Substitutions in a minibinder against the G3BP1 NTF2 domain

The starting design was an 83-residue minibinder that laid two helices across a mostly helical face of the NTF2 domain of human Ras GTPase-activating protein-binding protein 1 (G3BP1). All structures and binding outcomes described here were predicted by computation, and none was measured.

Target sequence: VGREFVRQYYTLLNQAPDMLHRFYGKNSSYVHGGLDSNGKPADAVYGQKEIHRKVMSQNFTNCHTKIRHVDAHATLNDGVVVQVMGLLSNNNQALRRFMQTFVLAPEGSVANKFYVHNDIFRY

Starting binder sequence: SELSPETLEAILDTFFSIMMILLQPLMAVQERIDRLEEETGEDAEESPEGRRLRRRYNRARRIVRRIQKPFSAIYHEAMEQLQ

Predicted structure:
């Protein structure tokens, strides 16, 4: 589940970031490691609509990732915690190290189908 | 015309599912690239095989974009109606 999800996620990010929010649910949280205007870590956004807006605001263009490590562990309520470490280049810029943590939760309507409940991205 | 929010969501889910199918060739090439990097300990771009795989990935990506173009307009219209 976890490693297949990771490949799907970053391939979709490369190909069609305007669909990325469809991985998430209505109560999902998303944090992307920028700073706000006060120099503080940006607050989480919640829900597919706000996640879509946030993803689009980051201007992903030909976003290339190199996945170095993936850890996936079962957790409460049949969830899966997935931690990804790797390198990311957006718009042909230099590769930057990143870490991203996902909590996948069962969708409930289809066996073994998951959605992203929490997402934390940090450079 | 005014489609219900439920119908709009179903349209978006359908296109998302189609996209996930279309990405399968890209994911397969990326897996080969990842294996090469793991085996060599180097970035794929450092070898002729890795550069060839990257070109294959980019060619497949252009094909997927051509295929997805006609439903991209429908997808974006549905997204706008949900806003």
């Amino acid at each position: 589940v976890g490693r297949e999800f990771v490949r799907q996620y970053y391939t979709l990010l490369n190909q069609a970031p305007d669909m990325l929010h469809r991985f998430y649910g209505k109560n999902s949280s998303y944090v992307h490691g920028g700073l706000d205007s006060n120099g503080k870590p940006a607050d989480a956004v919640y829900g597919q609509k706000e996640i879509h807006r946030k993803v689009m605001s980051q201007n992903f263009t030909n976003c290339h990732t190199k996945i170095r490590h993936v850890d996936a562990h079962a957790t409460l309520n049949d969830g899966v915690v997935v931690q990804v470490m790797g390198l990311l280049s957006n718009n042909n810029q230099a590769l930057r190290r990143f870490m991203q943590t996902f909590v996948l939760a069962p969708e409930g309507s289809v066996a073994n189908k998951f959605y992203v409940h929490n997402d934390i991205f940090r450079y | 015309s005014e489609l219900s929010p439920e119908t709009l969501e179903a349209i978006l889910d359908t296109f998302f599912s189609i996209m996930m199918i279309l990405l399968q060739p890209l994911m397969a090439v990326q897996e080969r690239i990842d294996r090469l990097e793991e085996e060599t300990g180097e970035d794929a771009e450092e070898s002729p095989e890795g550069r060839r795989l990257r070109r294959r990935y980019n060619r497949a990506r252009r094909i997927v974009r051509r295929i997805q173009k006609p439903f991209s307009a429908i997808y974006h219209e549905a997204m706008e109606q949900l806003q």

On the binder's first helix, Phe16, Met20, Leu23 and Met27 covered a patch around target Gln8, Thr11, Leu12 and Phe23. Salt bridges flanked it, joining binder Glu9 and Asp13 to target Arg22 and binder Asp34 to target Arg7. The acidic connecting loop met target Lys66 and Arg68, and the second helix ran past target Asn14, Gln15, Asp18 and His21.

The first candidate, E2N/E9N/Y75F, was a better predicted binder and became the current lead. Binder Tyr75 had hydrogen-bonded to the backbone of target Asp18, whereas Phe75 lay against target Met19, His21 and Arg22. Losing the hydroxyl may have freed the ring to settle there, though its effect was not isolated. Binder Asn9 held target Arg22 by a hydrogen bond in place of the salt bridge, and position 2 made no lasting contact.

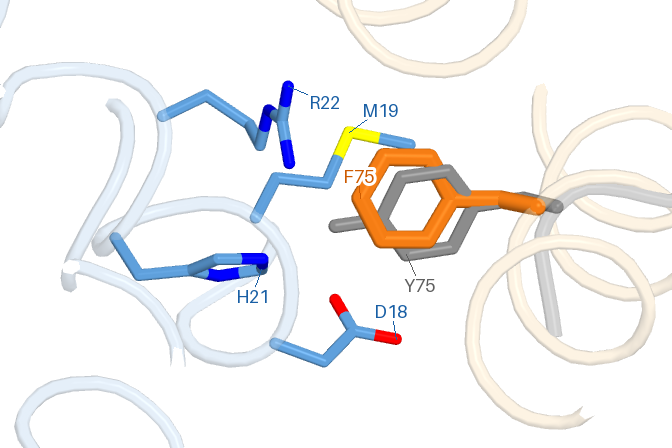
Y75F beside target Asp18, Met19, His21 and Arg22, with the old side chain gray, the new one orange and target residues blue. These views use one predicted model apiece and draw its polar contacts as dashes; the description keeps to bonds found in a majority of the models.

N9E/H76N was predicted to be neutral and was not kept. Binder Glu9 regained its salt bridge to target Arg22, while Asn76 gave up histidine's hydrogen bond to target Asp18. The effects may have been small or may have cancelled.

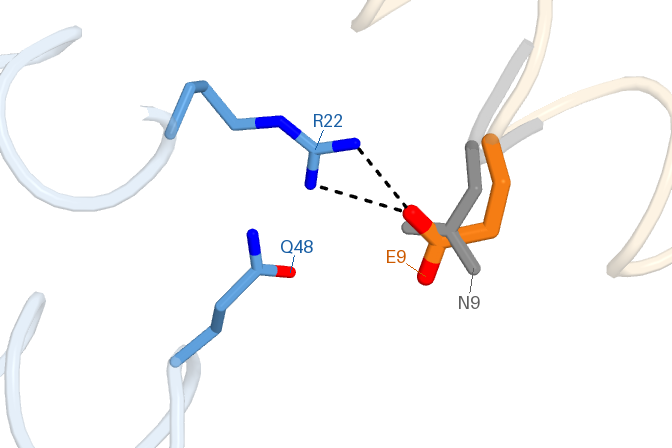
N9E with target Arg22 and Gln48.

F16Q/M27T/Q68N was predicted to impair binding severely and was discarded. No reliable placement emerged for comparing contacts. Binder Phe16 had rested on target Leu12, Arg22 and Phe23, and binder Met27 on target Arg7, Gln8 and Thr11. Smaller, polar replacements plausibly undermined this hydrophobic core, although shortening binder Gln68, a partner of target Gln15, could have contributed.

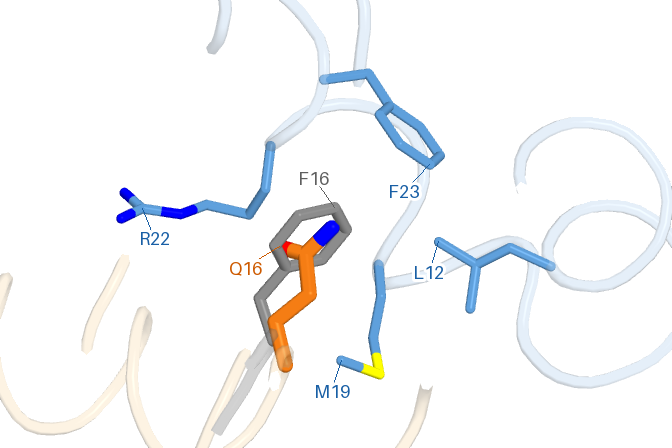
F16Q with target Leu12, Met19, Arg22 and Phe23.

E45D/R54S/R65A/M79L was expected to leave affinity unchanged, so the current lead stood. Binder Asp45 still paired with target Lys66, and binder Leu79 took over methionine's contacts with target His21 and His52. Trimming the binder arginines removed hydrogen bonds to target His64, Asn14 and Gln15 at no evident net cost.

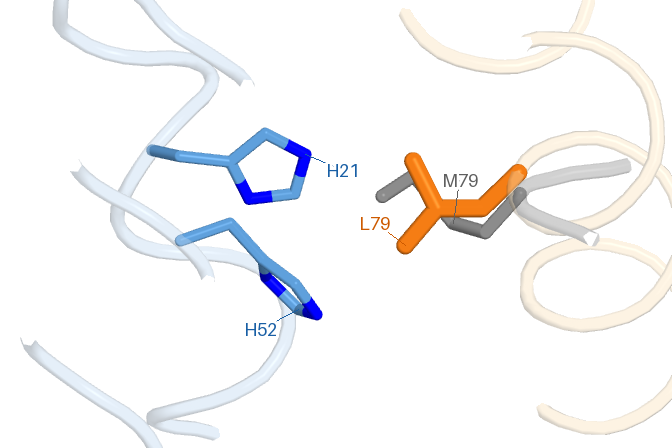
M79L with target His21 and His52.

E31Q/R54F was predicted to be harmless but was not adopted. Binder Gln31 leaned on target Arg7 as glutamate had. Replacing binder Arg54 removed both a hydrogen bond to target His64 and a positive charge near target Lys66, perhaps an even trade.

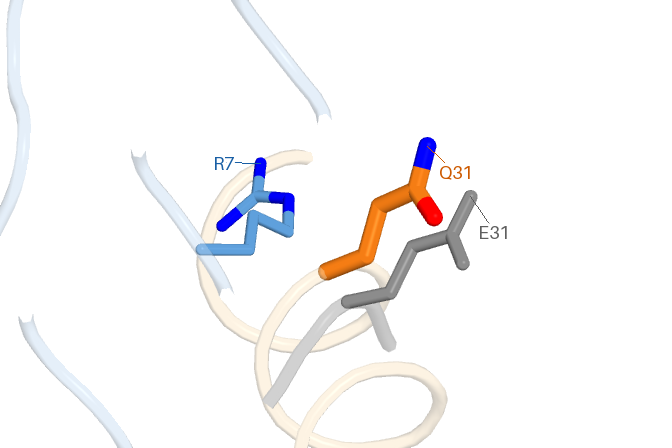
E31Q with target Arg7.

With M19Y/R61N/R65N, predicted binding and the current lead stayed the same. Binder Tyr19 extended its reach from target Met19 to Leu12, Gln15 and Ala16. The short asparagines on the second helix, however, lost the arginines' bonds to target Asn14 and Asn62.

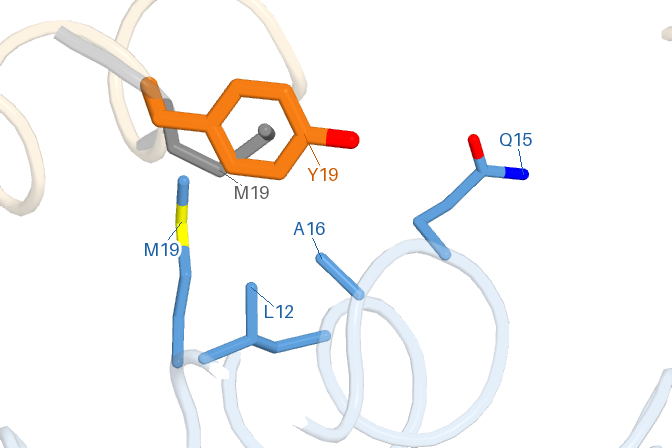
M19Y with target Leu12, Gln15, Ala16 and Met19.

E45R/S72Y/F75W/H76Y was an equally good predicted binder and was set aside. Binder Trp75 occupied the same site as phenylalanine, suggesting room for a larger ring, and both tyrosines hydrogen-bonded to target Asp18. Reversing the charge at loop position 45 broke its salt bridge to target Lys66.

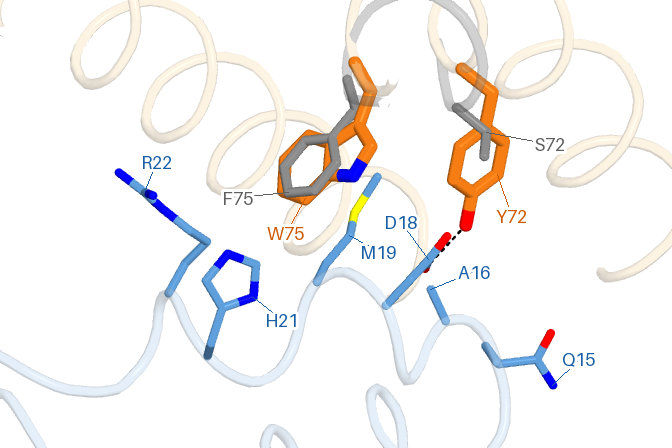
F75W and S72Y with target Asp18, Met19, His21 and Arg22.

M20F/E45W/Q68H was predicted to be deleterious and was dropped. Binder Phe20 touched target Gln8 and Phe23 as well as Leu12, but neighboring binder Leu23 and Leu26 lost contacts, so the rigid ring may have disturbed the core. Alternatively, the cost lay in binder His68 leaving target Gln15 for Ala16 and Asp18, or in binder Trp45 forfeiting the bridge to target Lys66.

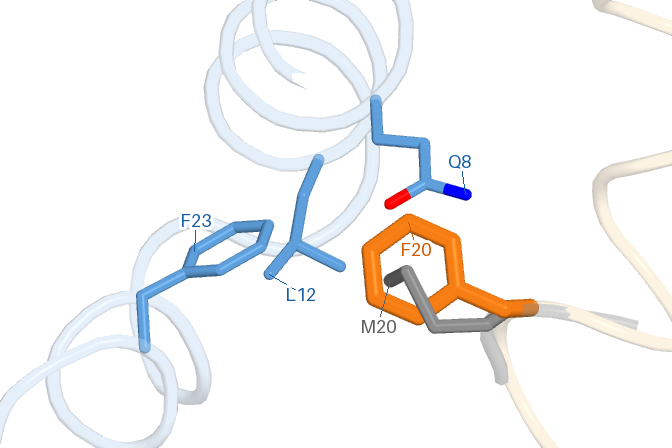
M20F with target Gln8, Leu12 and Phe23.

The prediction for M27I/R61D/R65K/Q81A was neutral, leaving the current lead in place. Binder Ile27 preserved methionine's contacts with target Arg7, Gln8 and Thr11, as might suit another nonpolar side chain. Binder Asp61 kept only a bond to target Gln15, binder Lys65 reached target Asn62, and position 81 stayed off the interface.

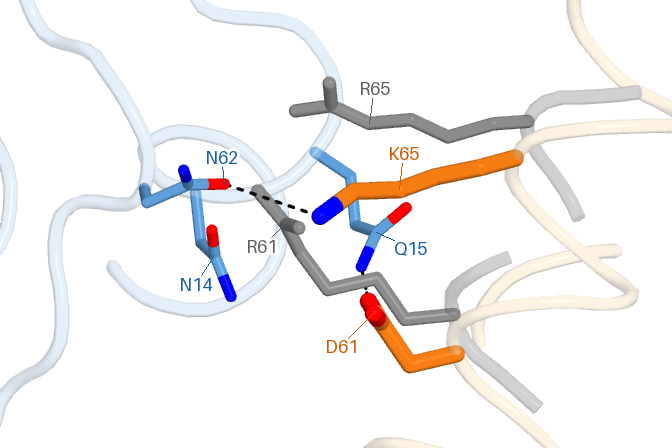
R61D and R65K with target Asn14, Gln15 and Asn62.

L12Q/R61Q was expected neither to enhance nor to reduce affinity and was not retained. Binder Gln12 still lay along target Arg22 and added a hydrogen bond, suggesting that this edge accepts a polar group. Binder Gln61 held target Asn14 and Gln15 but released Asn62.

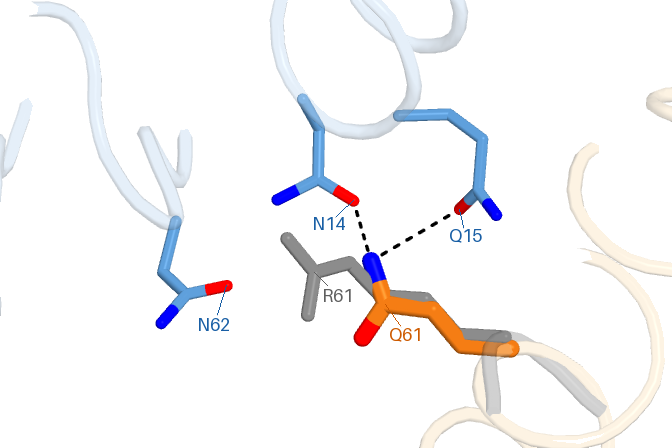
R61Q with target Asn14, Gln15 and Asn62.

N9E/V64A/H76N was predicted to be neutral and went no further. It repeated the exchange of a hydrogen bond to target Asp18 for a salt bridge to target Arg22. The small binder Ala64 scarcely reached target Gln15, so valine's contact there seemed dispensable.

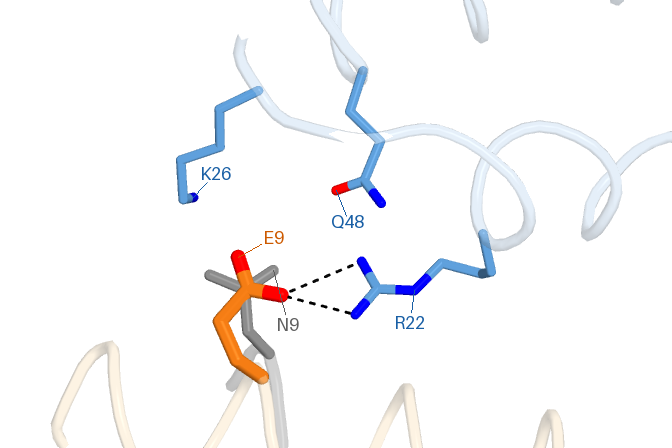
N9E with target Arg22, Lys26 and Gln48.

R65K/S72L was predicted to improve binding slightly and became the current lead. Binder Ser72 had only grazed target Asp18, whereas Leu72 rested on target Met19, as did binder Phe16. Binder Lys65 kept a bond to the backbone of target Gln15 but lost the one to Asn14. Better cover of the nonpolar methionine could explain the gain, though neither substitution was tried alone.

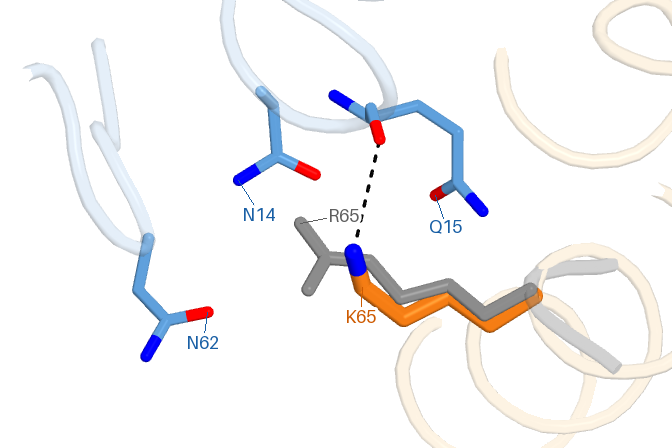
R65K with target Asn14, Gln15 and Asn62.

E31D/V64M/K65R was a poorer predicted binder and was rejected. Binder Asp31 gained a salt bridge to target Arg7 while binder Asp34 lost its own, so the pairing merely moved. Binder Met64 made little contact with target Gln15, and binder Arg65 bonded to that residue's backbone as lysine had. No single cause stood out.

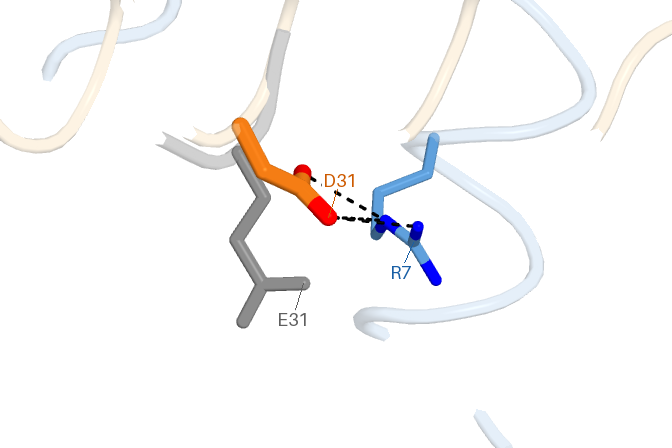
E31D with target Arg7.

N58D/Q68R/E77A was expected to reduce affinity, and the current lead remained. Binder Arg68 kept glutamine's hydrogen bonds to target Gln15, though not its packing, and positions 58 and 77 had no stable partners. Binder Phe16, Leu26 and Asp34 lost contact with target Met19, Thr11 and Arg7 respectively, but the contacts did not clearly explain the decline.

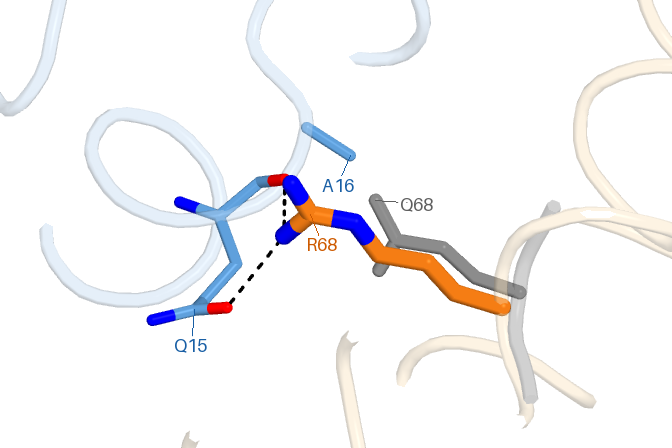
Q68R with target Gln15 and Ala16.

A60V/Q68R was predicted to be harmful, with some doubt, and was passed over. Binder Val60 stayed clear of the target, and binder Arg68 engaged target Gln15 much as glutamine had. The same first-helix contacts disappeared, hinting at a small shift in how the binder sat.

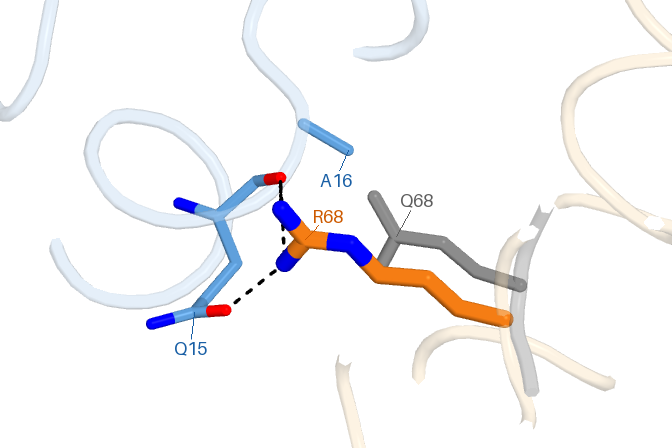
Q68R beside target Gln15 and Ala16.

R54L/R61D gave a slightly poorer predicted binder and was not kept. Binder Leu54 removed a like charge near target Lys66, but binder Asp61 surrendered arginine's bonds to target Asn14 and Asn62. Both arginines had been replaced earlier without net penalty, so the cause was unclear.

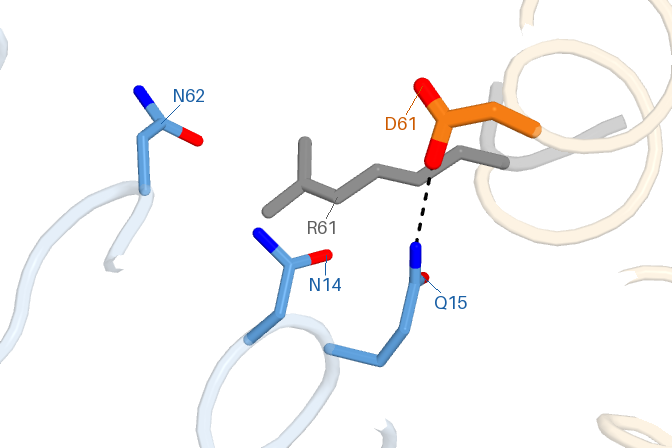
R61D with target Asn14, Gln15 and Asn62.

F15M/R61H/V64Y was predicted to be harmless and did not displace the current lead. Binder Tyr64 added a hydrogen bond to the backbone of target Gln15, possibly compensating for binder His61, which bonded only to Gln15. Binder position 15 remained at the fringe of target Met19.

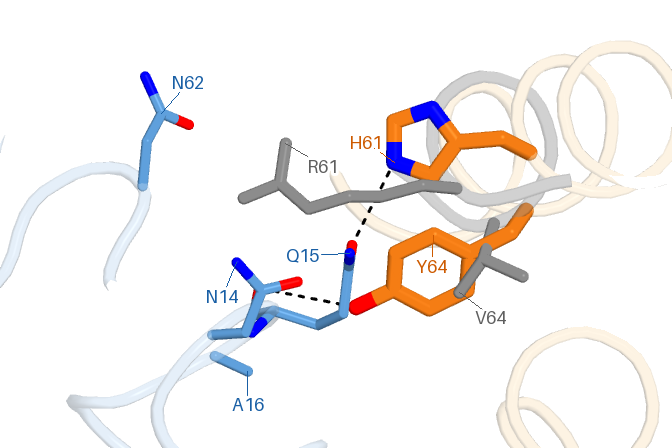
R61H and V64Y with target Asn14, Gln15, Ala16 and Asn62.

F15L/E31A/R61D/Q68R was expected to enhance affinity slightly and was carried forward. Binder Leu15 only brushed target Met19, binder Ala31 still touched target Arg7, and binder Asp61 and Arg68 both bonded to target Gln15. Binder Glu37 lost its salt bridges, and the contacts did not account for the gain. R61D and Q68R had each appeared in poorer candidates, so their effects may depend on the accompanying substitutions.

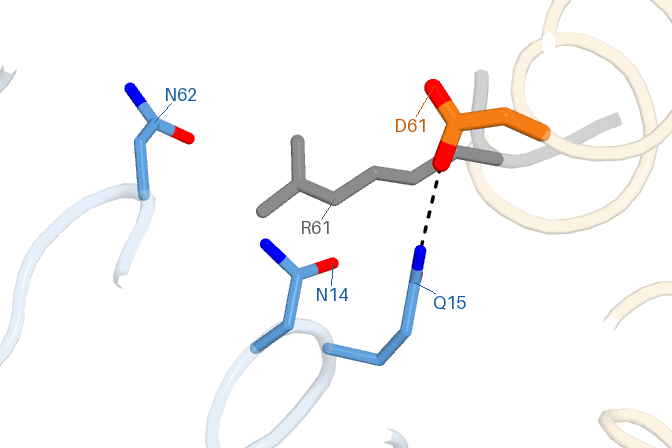
R61D beside target Asn14, Gln15 and Asn62.

That candidate was the best overall and a far better predicted binder than the starting design, with a confidently modelled interface. It carried E2N/E9N/F15L/E31A/R61D/R65K/Q68R/S72L/Y75F.

Final binder sequence: SNLSPETLNAILDTLFSIMMILLQPLMAVQARIDRLEEETGEDAEESPEGRRLRRRYNRADRIVKRIRKPFLAIFHEAMEQLQ

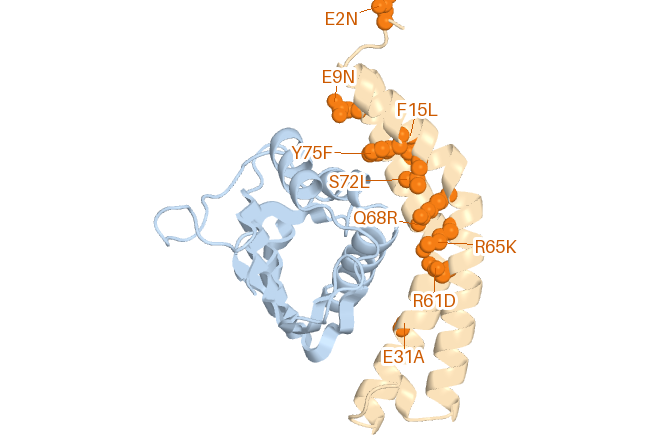
The final complex, with the target pale blue, the binder pale orange and side chains that differ from the start as orange spheres.

The predictions favored a nonpolar first-helix face, with binder Phe16, Met20, Leu23, Leu26 and Met27 covering the region around target Thr11, Leu12 and Phe23. Isoleucine was tolerated at position 27. On the second helix they favored phenylalanine at 75, with tryptophan tolerated, against target Met19, His21 and Arg22, and accepted methionine or leucine at 79. Binder Leu72 accompanied a slight gain, although its contact did not persist in the final model.

Around that core, the favored designs kept binder Asp13 and a polar residue at 9 beside target Arg22, binder Asp34 beside target Arg7, and an acidic loop facing target Lys66 and Arg68. Binder positions 61 and 68 supplied hydrogen bonds to target Gln15, with many polar side chains accepted at 61. The predictions argued against small polar residues at 16 and 27 together and, less firmly, against phenylalanine at 20 or letting position 68 leave target Gln15. Each of these preferences rested on combined substitutions, and an added contact was no guarantee of better predicted binding.